Reading the interface of a minibinder against a Moraxella lacunata protein

Our starting design is a 68-residue, three-helix minibinder that lays its third helix across the strands and loops of a periplasmic protein from Moraxella lacunata. All structures and binding changes here are computed predictions, unconfirmed by measurement.

Target sequence: MKALIIIAFFMLLPNTSFAYENPDQKATCYLFKNNKLQKKSACLMQTGGGAGGMYAILTFNNKKYHFETETMTGNYEITYYPNNNLNKPTSVAPYYRDQKTLKILTQKESESRENLLACRKTKDSTLDFCYRSY

Starting binder: QPPQFPFTDEEILAMIAELVRKVSDPEEGFELFLEIIEALSGATFSPMQKRFFKARFYKYRREFKKAQ

Modelled complex:
């Protein structure tokens, strides 16, 4: 009953896509602990969007690292879901590392360089994760 | 028939808000949301898109309940 009422309100809208999914991409994923590289390997990156956000989900060492970026408000806040628990989001701060040296870059340094790692770090540093796609 | 319009983010949020008000069980609410957006879009979403939409639904559900 409830779905039929809601469907009736939206039946006047044309069939259009409001979601997208990009082709799967190969990437390289990096895990850091205490600023030291712990693991680096090839990973699968899946990206898409809709409903006011974009996702990047990295499958790395048989774990999914699920990040979402808010796009509707223009704040571009990034959320991570530890242990793939969609009810327990946590915020991550974006930052960059140099691809070759792995050194952390300031915002100004990242704006003037190419070949960066996109990095996400939780406030308590339980996750420090970087990736680069080809 | 009215002119073709894409679904906006605002329309998606309005749909979620209505489901949050009318359906107390979050799992049932998400299943209805998914059924509706698949039917209206004519799409069958991939498992990854469904995971993403579930995360989005739960996010906005938390926000709408806090605003009440």
């Amino acid at each position: 009953m409830k779905a039929l009422i809601i469907i009736a309100f939206f039946m006047l809208l044309p069939n259009t896509s409001f979601a997208y999914e990009n082709p799967d991409q190969k990437a390289t994923c990096y895990l850091f602990k205490n600023n030291k590289l712990q693991k680096k390997s090839a990973c699968l990156m899946q990206t898409g969007g809709g409903a006011g956000g974009m996702y990047a989900i990295l499958t790395f060492n048989n774990k999914k690292y699920h990040f979402e970026t808010e796009t509707m408000t223009g704040n571009y806040e990034i959320t991570y879901y530890p242990n793939n628990n969609l009810n327990k989001p946590t915020s991550v701060a974006p930052y960059y590392r140099d691809q070759k040296t792995l050194k952390i870059l300031t915002q100004k340094e990242s704006e003037s360089r190419e070949n960066l790692l996109a990095c996400r770090k939780t406030k308590d540093s339980t996750l420090d994760f970087c990736y680069r796609s080809y | 028939q009215p002119p073709q319009f894409p679904f906006t983010d605002e329309e998606i949020l309005a749909m979620i808000a209505e489901l949050v008000r009318k359906v107390s069980d979050p799992e049932e609410g998400f299943e209805l949301f998914l059924e509706i957006i698949e039917a209206l879009s004519g799409a069958t979403f991939s498992p990854m898109q469904k995971r993403f939409f579930k995360a989005r639904f739960y996010k906005y559900r938390r926000e709408f309940k806090k605003a009440q």

On helix 3, F52 lies over the target's glycine-rich turn, G49 to G53, while R56 and K59 pair with target glutamates. Helix 1 meets the same turn through D9. Each variant is built on, and compared with, the best design so far, which we call the reference.

Does E11H sacrifice binding strength? Yes, predicted strength drops. The helix 1 glutamate only grazes target F10 and L13, and histidine finds no lasting partner. A negative charge is gone, but such faint contacts do not explain the loss.

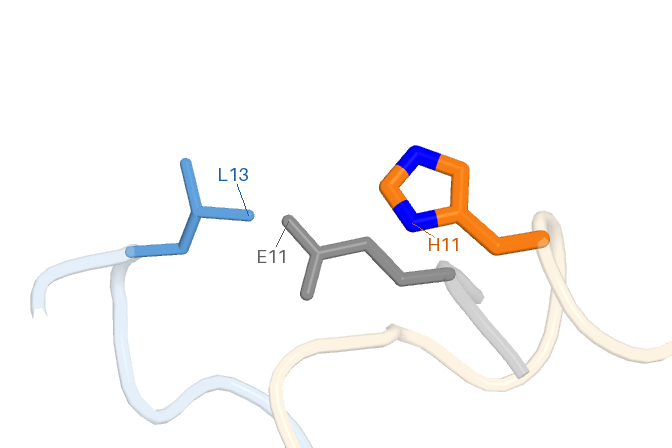
E11H near target L13, with the old side chain gray, the new one orange and target residues blue. In every panel, a dashed line is a polar contact in that particular model; only those that persist from model to model count as bonds in the text.

What is the binding outcome of L32P? A predicted reduction. Leucine in helix 2 rests against target A3, and proline gives up that contact. Proline also lacks a backbone amide hydrogen and may disturb the helix, outweighing new hydrogen bonds from binder D9 and R62.

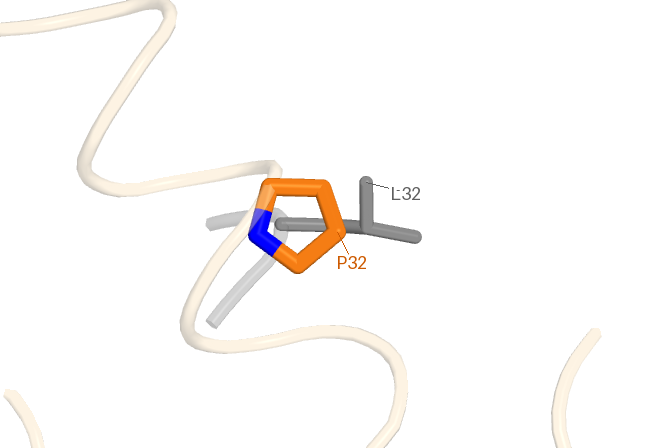
L32P, with the old binder laid onto the new pose and no target residue close enough to draw.

F5A/D9N/M48D: keep or toss? Toss; modelled binding worsens sharply, and the variant cannot be placed reliably. In the reference, F5 has no steady contact, D9 hydrogen-bonds to the backbone of target G52, and M48 lies against target Q46, Y55 and I57. Burying a charge on that partly hydrophobic patch could be costly, though we cannot separate the substitutions.

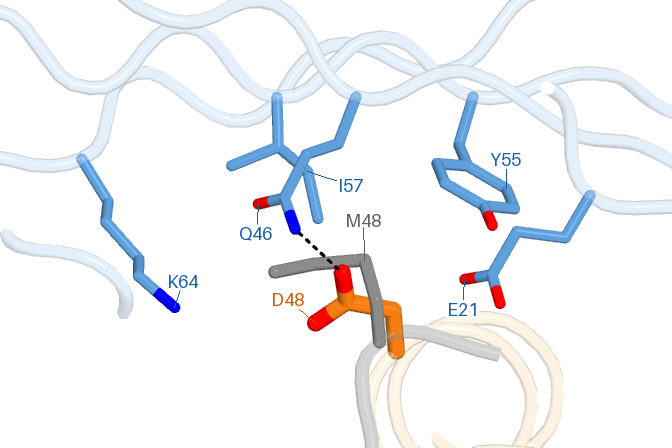
M48D with target E21, Q46, Y55, I57 and K64.

Can the L40N variant out-bind the reference? No, it is predicted to tie, so the reference stays. This helix 2 leucine merely brushes target I7 and F10, and the polar asparagine holds no contact. There was apparently little to lose.

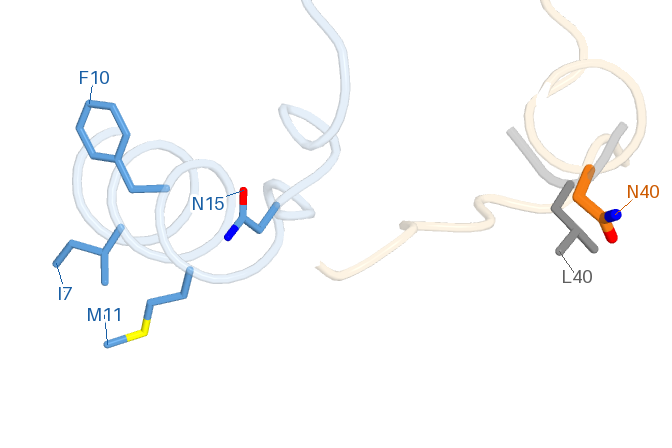
L40N near target I7, F10, M11 and N15.

What would you predict for target engagement after L32V/R51A/Y60W? Much weaker engagement is expected, with no dependable pose. Alanine removes the helix 3 arginine's hydrogen bonds to target H66 and N84. Tryptophan lacks the hydroxyl of Y60, which bonded to the backbone of target A51, and valine shortens the side chain facing target A3. Any of these could contribute.

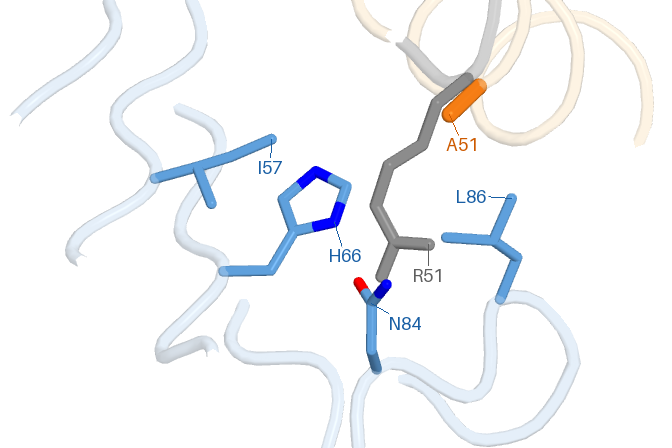
R51A with target I57, H66, N84 and L86.

Is F45M/F52T/R56Y an upgrade over the reference? No, it is a large predicted downgrade, leaving the pose uncertain. The binder loses the loop ring that touched target F18, the ring over the glycine-rich turn, and the positive charge paired with target E68 and E70. Packing and charge pairing probably suffer together.

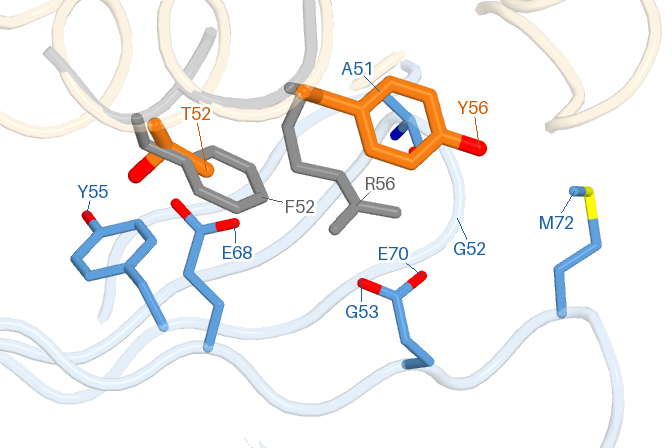
R56Y and F52T laid onto the earlier pose, near target A51, G52, Y55, E68 and E70.

Does P2E/S24G/L40E/R51K sacrifice binding strength? Yes, the computed loss is large, and no reliable placement emerges. Binder P2 and S24 are loop residues without steady contacts, and L40 is marginal. Lysine keeps the charge of R51 but may not reproduce its hydrogen bonds to target H66 and N84. The other substitutions could also unsettle the fold.

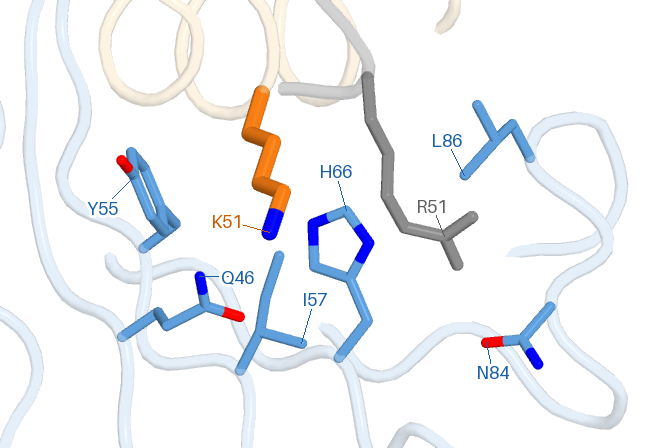
R51K laid onto the earlier pose, near target I57, H66, N84 and L86.

What is the binding outcome of R51Y? A predicted improvement, and this becomes the reference. Tyrosine gives up arginine's hydrogen bond to target H66, but lies against target I57, H66 and L86 and bonds to the backbone of target N84. A ring with a polar tip seems to suit this mixed surface, even though binder M48 loses touch with target Q46.

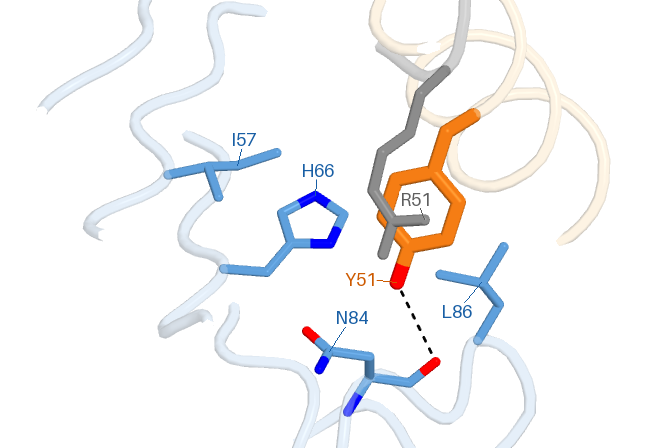
R51Y with target I57, H66, N84 and L86.

F52H: keep or toss? Keep; predicted binding improves, and H52 joins Y51 in the reference. Like phenylalanine, histidine covers target G49, G53, Y55 and E68, but it adds hydrogen bonds to target E68 and the backbone of target G50. Glycines leave backbone exposed, which plausibly rewards a flat, polar ring. The gain comes despite binder Y51 losing its hydrogen bond and some packing.

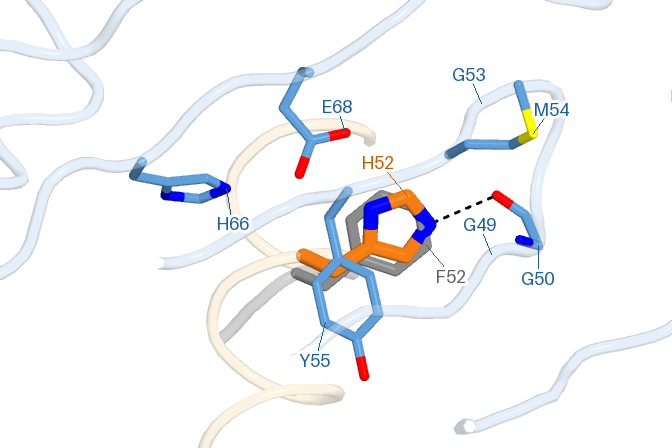
F52H with target G49, G50, G53, M54, Y55 and E68.

Can the Y51H variant out-bind the reference? No, the prediction is a tie, and tyrosine stays. Here tyrosine touches target K64 and N84, whereas histidine hydrogen-bonds to target N84 and touches target L86. Either polar ring appears adequate.

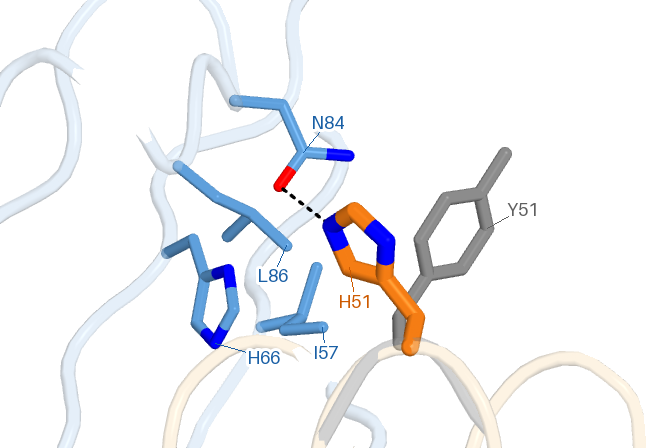
Y51H near target I57, H66, N84 and L86, with the old binder laid onto the new pose.

What does Q4L/M48S/Q49L/K66A do to target engagement? It is predicted to strengthen it, and all four substitutions carry forward. At the start of helix 3, the small S48 retains contact with target Q46 and Y55 while losing I57 and K64. L49 rests on target E21, as glutamine did, and binder L4 and A66 have no steady partners. These contacts do not explain the gain or single out a substitution.

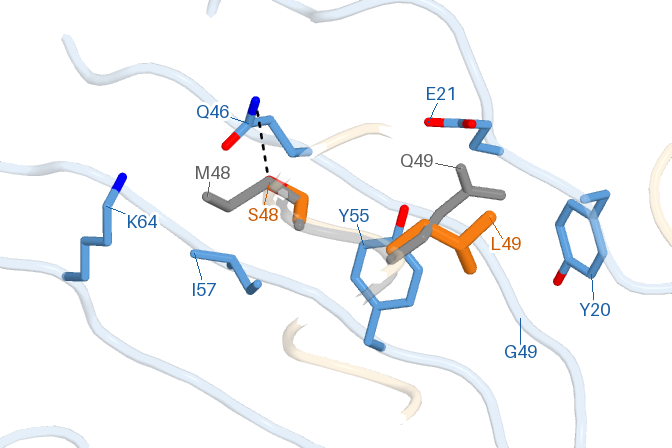
M48S and Q49L with target E21, Q46, Y55, I57 and K64.

Is A17D/L49T/H52M an upgrade? No, it is a steep downgrade in modelled binding. Binder position 17, in helix 1, stays out of contact, and T49 gains hydrogen bonds to target E21 and Y55. Methionine still reaches the turn but loses histidine's bonds to target G50 and E68. That loss is a plausible cause, although it is not isolated here.

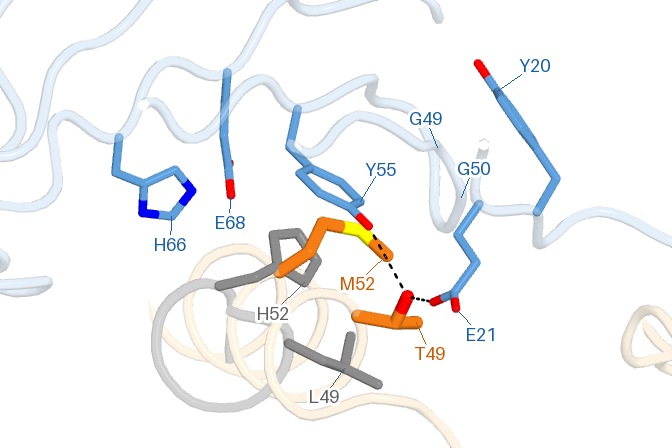
H52M and L49T with target E21, G49, G50, Y55 and E68.

Does Y51F/R56Y/K59M sacrifice binding strength? Yes, predicted strength falls a long way, and the pose becomes unreliable. Phenylalanine lacks the hydroxyl of Y51, which in this reference again bonds to the backbone of target N84. The other two substitutions remove both salt bridges to target E70, probably leaving that acid poorly matched.

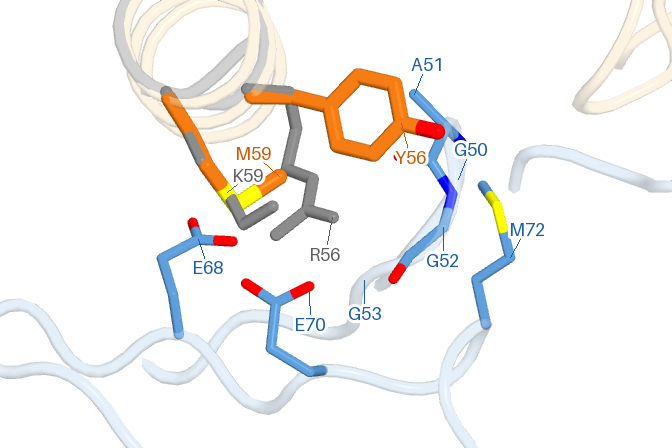
R56Y and K59M laid onto the earlier pose, near target A51, G52, E68 and E70.

What is the binding outcome of H52F? A predicted reduction. Restoring phenylalanine preserves the packing over the turn but removes the hydrogen bonds to target G50 and E68. We have now seen this exchange in both directions, which supports the inference that histidine's polar atoms give it the advantage.

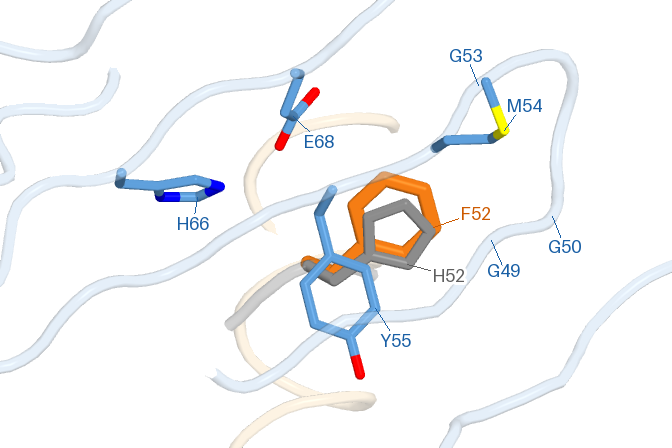
H52F with target G49, G50, G53, M54, Y55 and E68.

P3K/L19F/F64Y: keep or toss? Keep; computed binding improves, making this the reference. In the binder's opening loop, K3 forms a backbone-to-backbone hydrogen bond with target E21, where proline had no steady contact. Binder F5 settles against target Y20 and E21, and F7 pairs its backbone with target A19. Removing proline may free the loop to align with the target. F19 and Y64, in helices 1 and 3, make no lasting contact but could contribute indirectly.

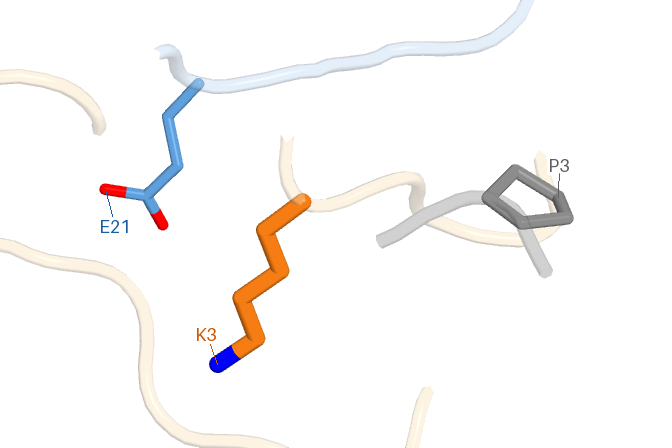
P3K beside target E21, with the old binder laid onto the new pose.

Can the R56T variant out-bind the reference? No, it is predicted to fall short. Arginine reaches from helix 3 to hydrogen-bond with the backbone of target A51 and G52 and form a salt bridge with target E70. Threonine scarcely reaches target A51. This lone substitution suggests that the position needs arginine's length, charge or both.

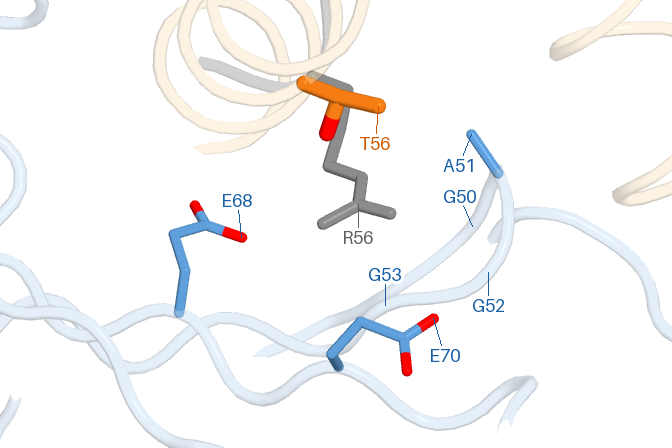
R56T with target A51, G52, G53, E68 and E70.

What would you expect of target engagement after P2K/D9L/H52K/R62N? Far weaker engagement is predicted, with no trustworthy pose. Leucine cannot replace the side-chain hydrogen bonding of D9, which links helix 1 to target S17, A51 and G52. Lysine removes the H52 ring, and asparagine may be too short for R62's contacts with target L86 and P89. Binder P2 made only glancing contact, but we cannot apportion the loss.

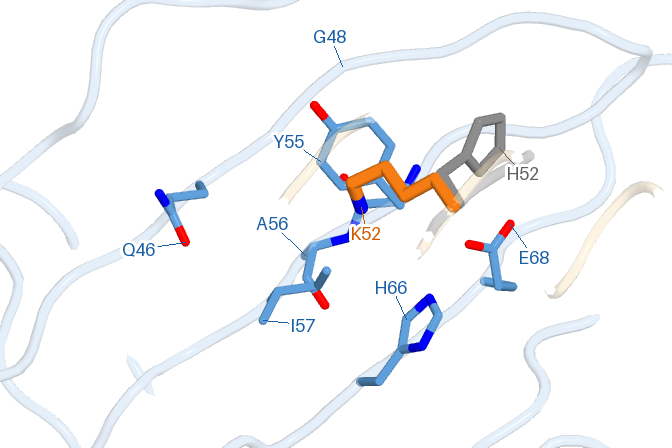
H52K laid onto the earlier pose, near target Q46, Y55, I57, H66 and E68.

Is P6K/E10Q/F53L/R56Q an upgrade? No, it is a predicted downgrade. Q56 keeps a hydrogen bond to the backbone of target A51 but loses the bond to target G52 and the salt bridge. L53 retains little of phenylalanine's packing against target G50 and A51, Q10 loosens its hold on target M72, and binder position 6 is peripheral either way. The grip around the turn seems to slacken in several places.

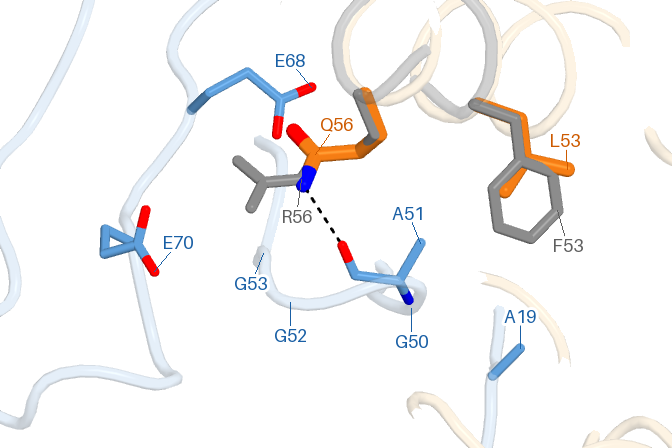
R56Q and F53L with target G50, A51, G52, E68 and E70.

The best design overall is therefore the one completed by P3K/L19F/F64Y, which also carries R51Y, F52H and Q4L/M48S/Q49L/K66A. Its interface is modelled with confidence, and its predicted binding is far better than that of the starting design.

Final binder: QPKLFPFTDEEILAMIAEFVRKVSDPEEGFELFLEIIEALSGATFSPSLKYHFKARFYKYRREYKAAQ

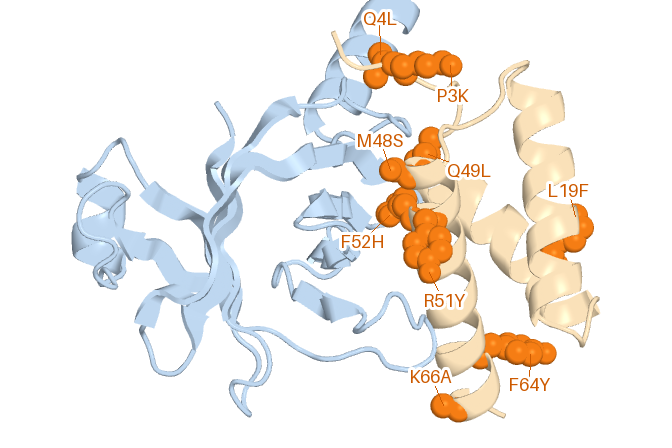
The final complex, with the target pale blue, the binder pale orange and side chains that differ from the start as orange spheres.

So what does this target want from a binder? The predictions favor a helix that combines flat packing with hydrogen bonding. At binder position 52 they prefer histidine, which covers the glycine-rich turn while bonding to target G50 and E68. At binder position 51, tyrosine or histidine suits the surface around target N84 and L86. At binder position 56 they favor arginine, which reaches both the turn's backbone and target E70.

The modelled interface also draws on binder D9 for hydrogen bonds, F53 for packing, K59 for another salt bridge, and an opening loop that pairs its backbone with target A19 and E21. These features, like binder S48 and L49, were never tested singly, so their individual value is less certain. The predictions argue against proline at position 32 in helix 2, against shortening or neutralizing R56, and against replacing H52 with a side chain that offers packing alone.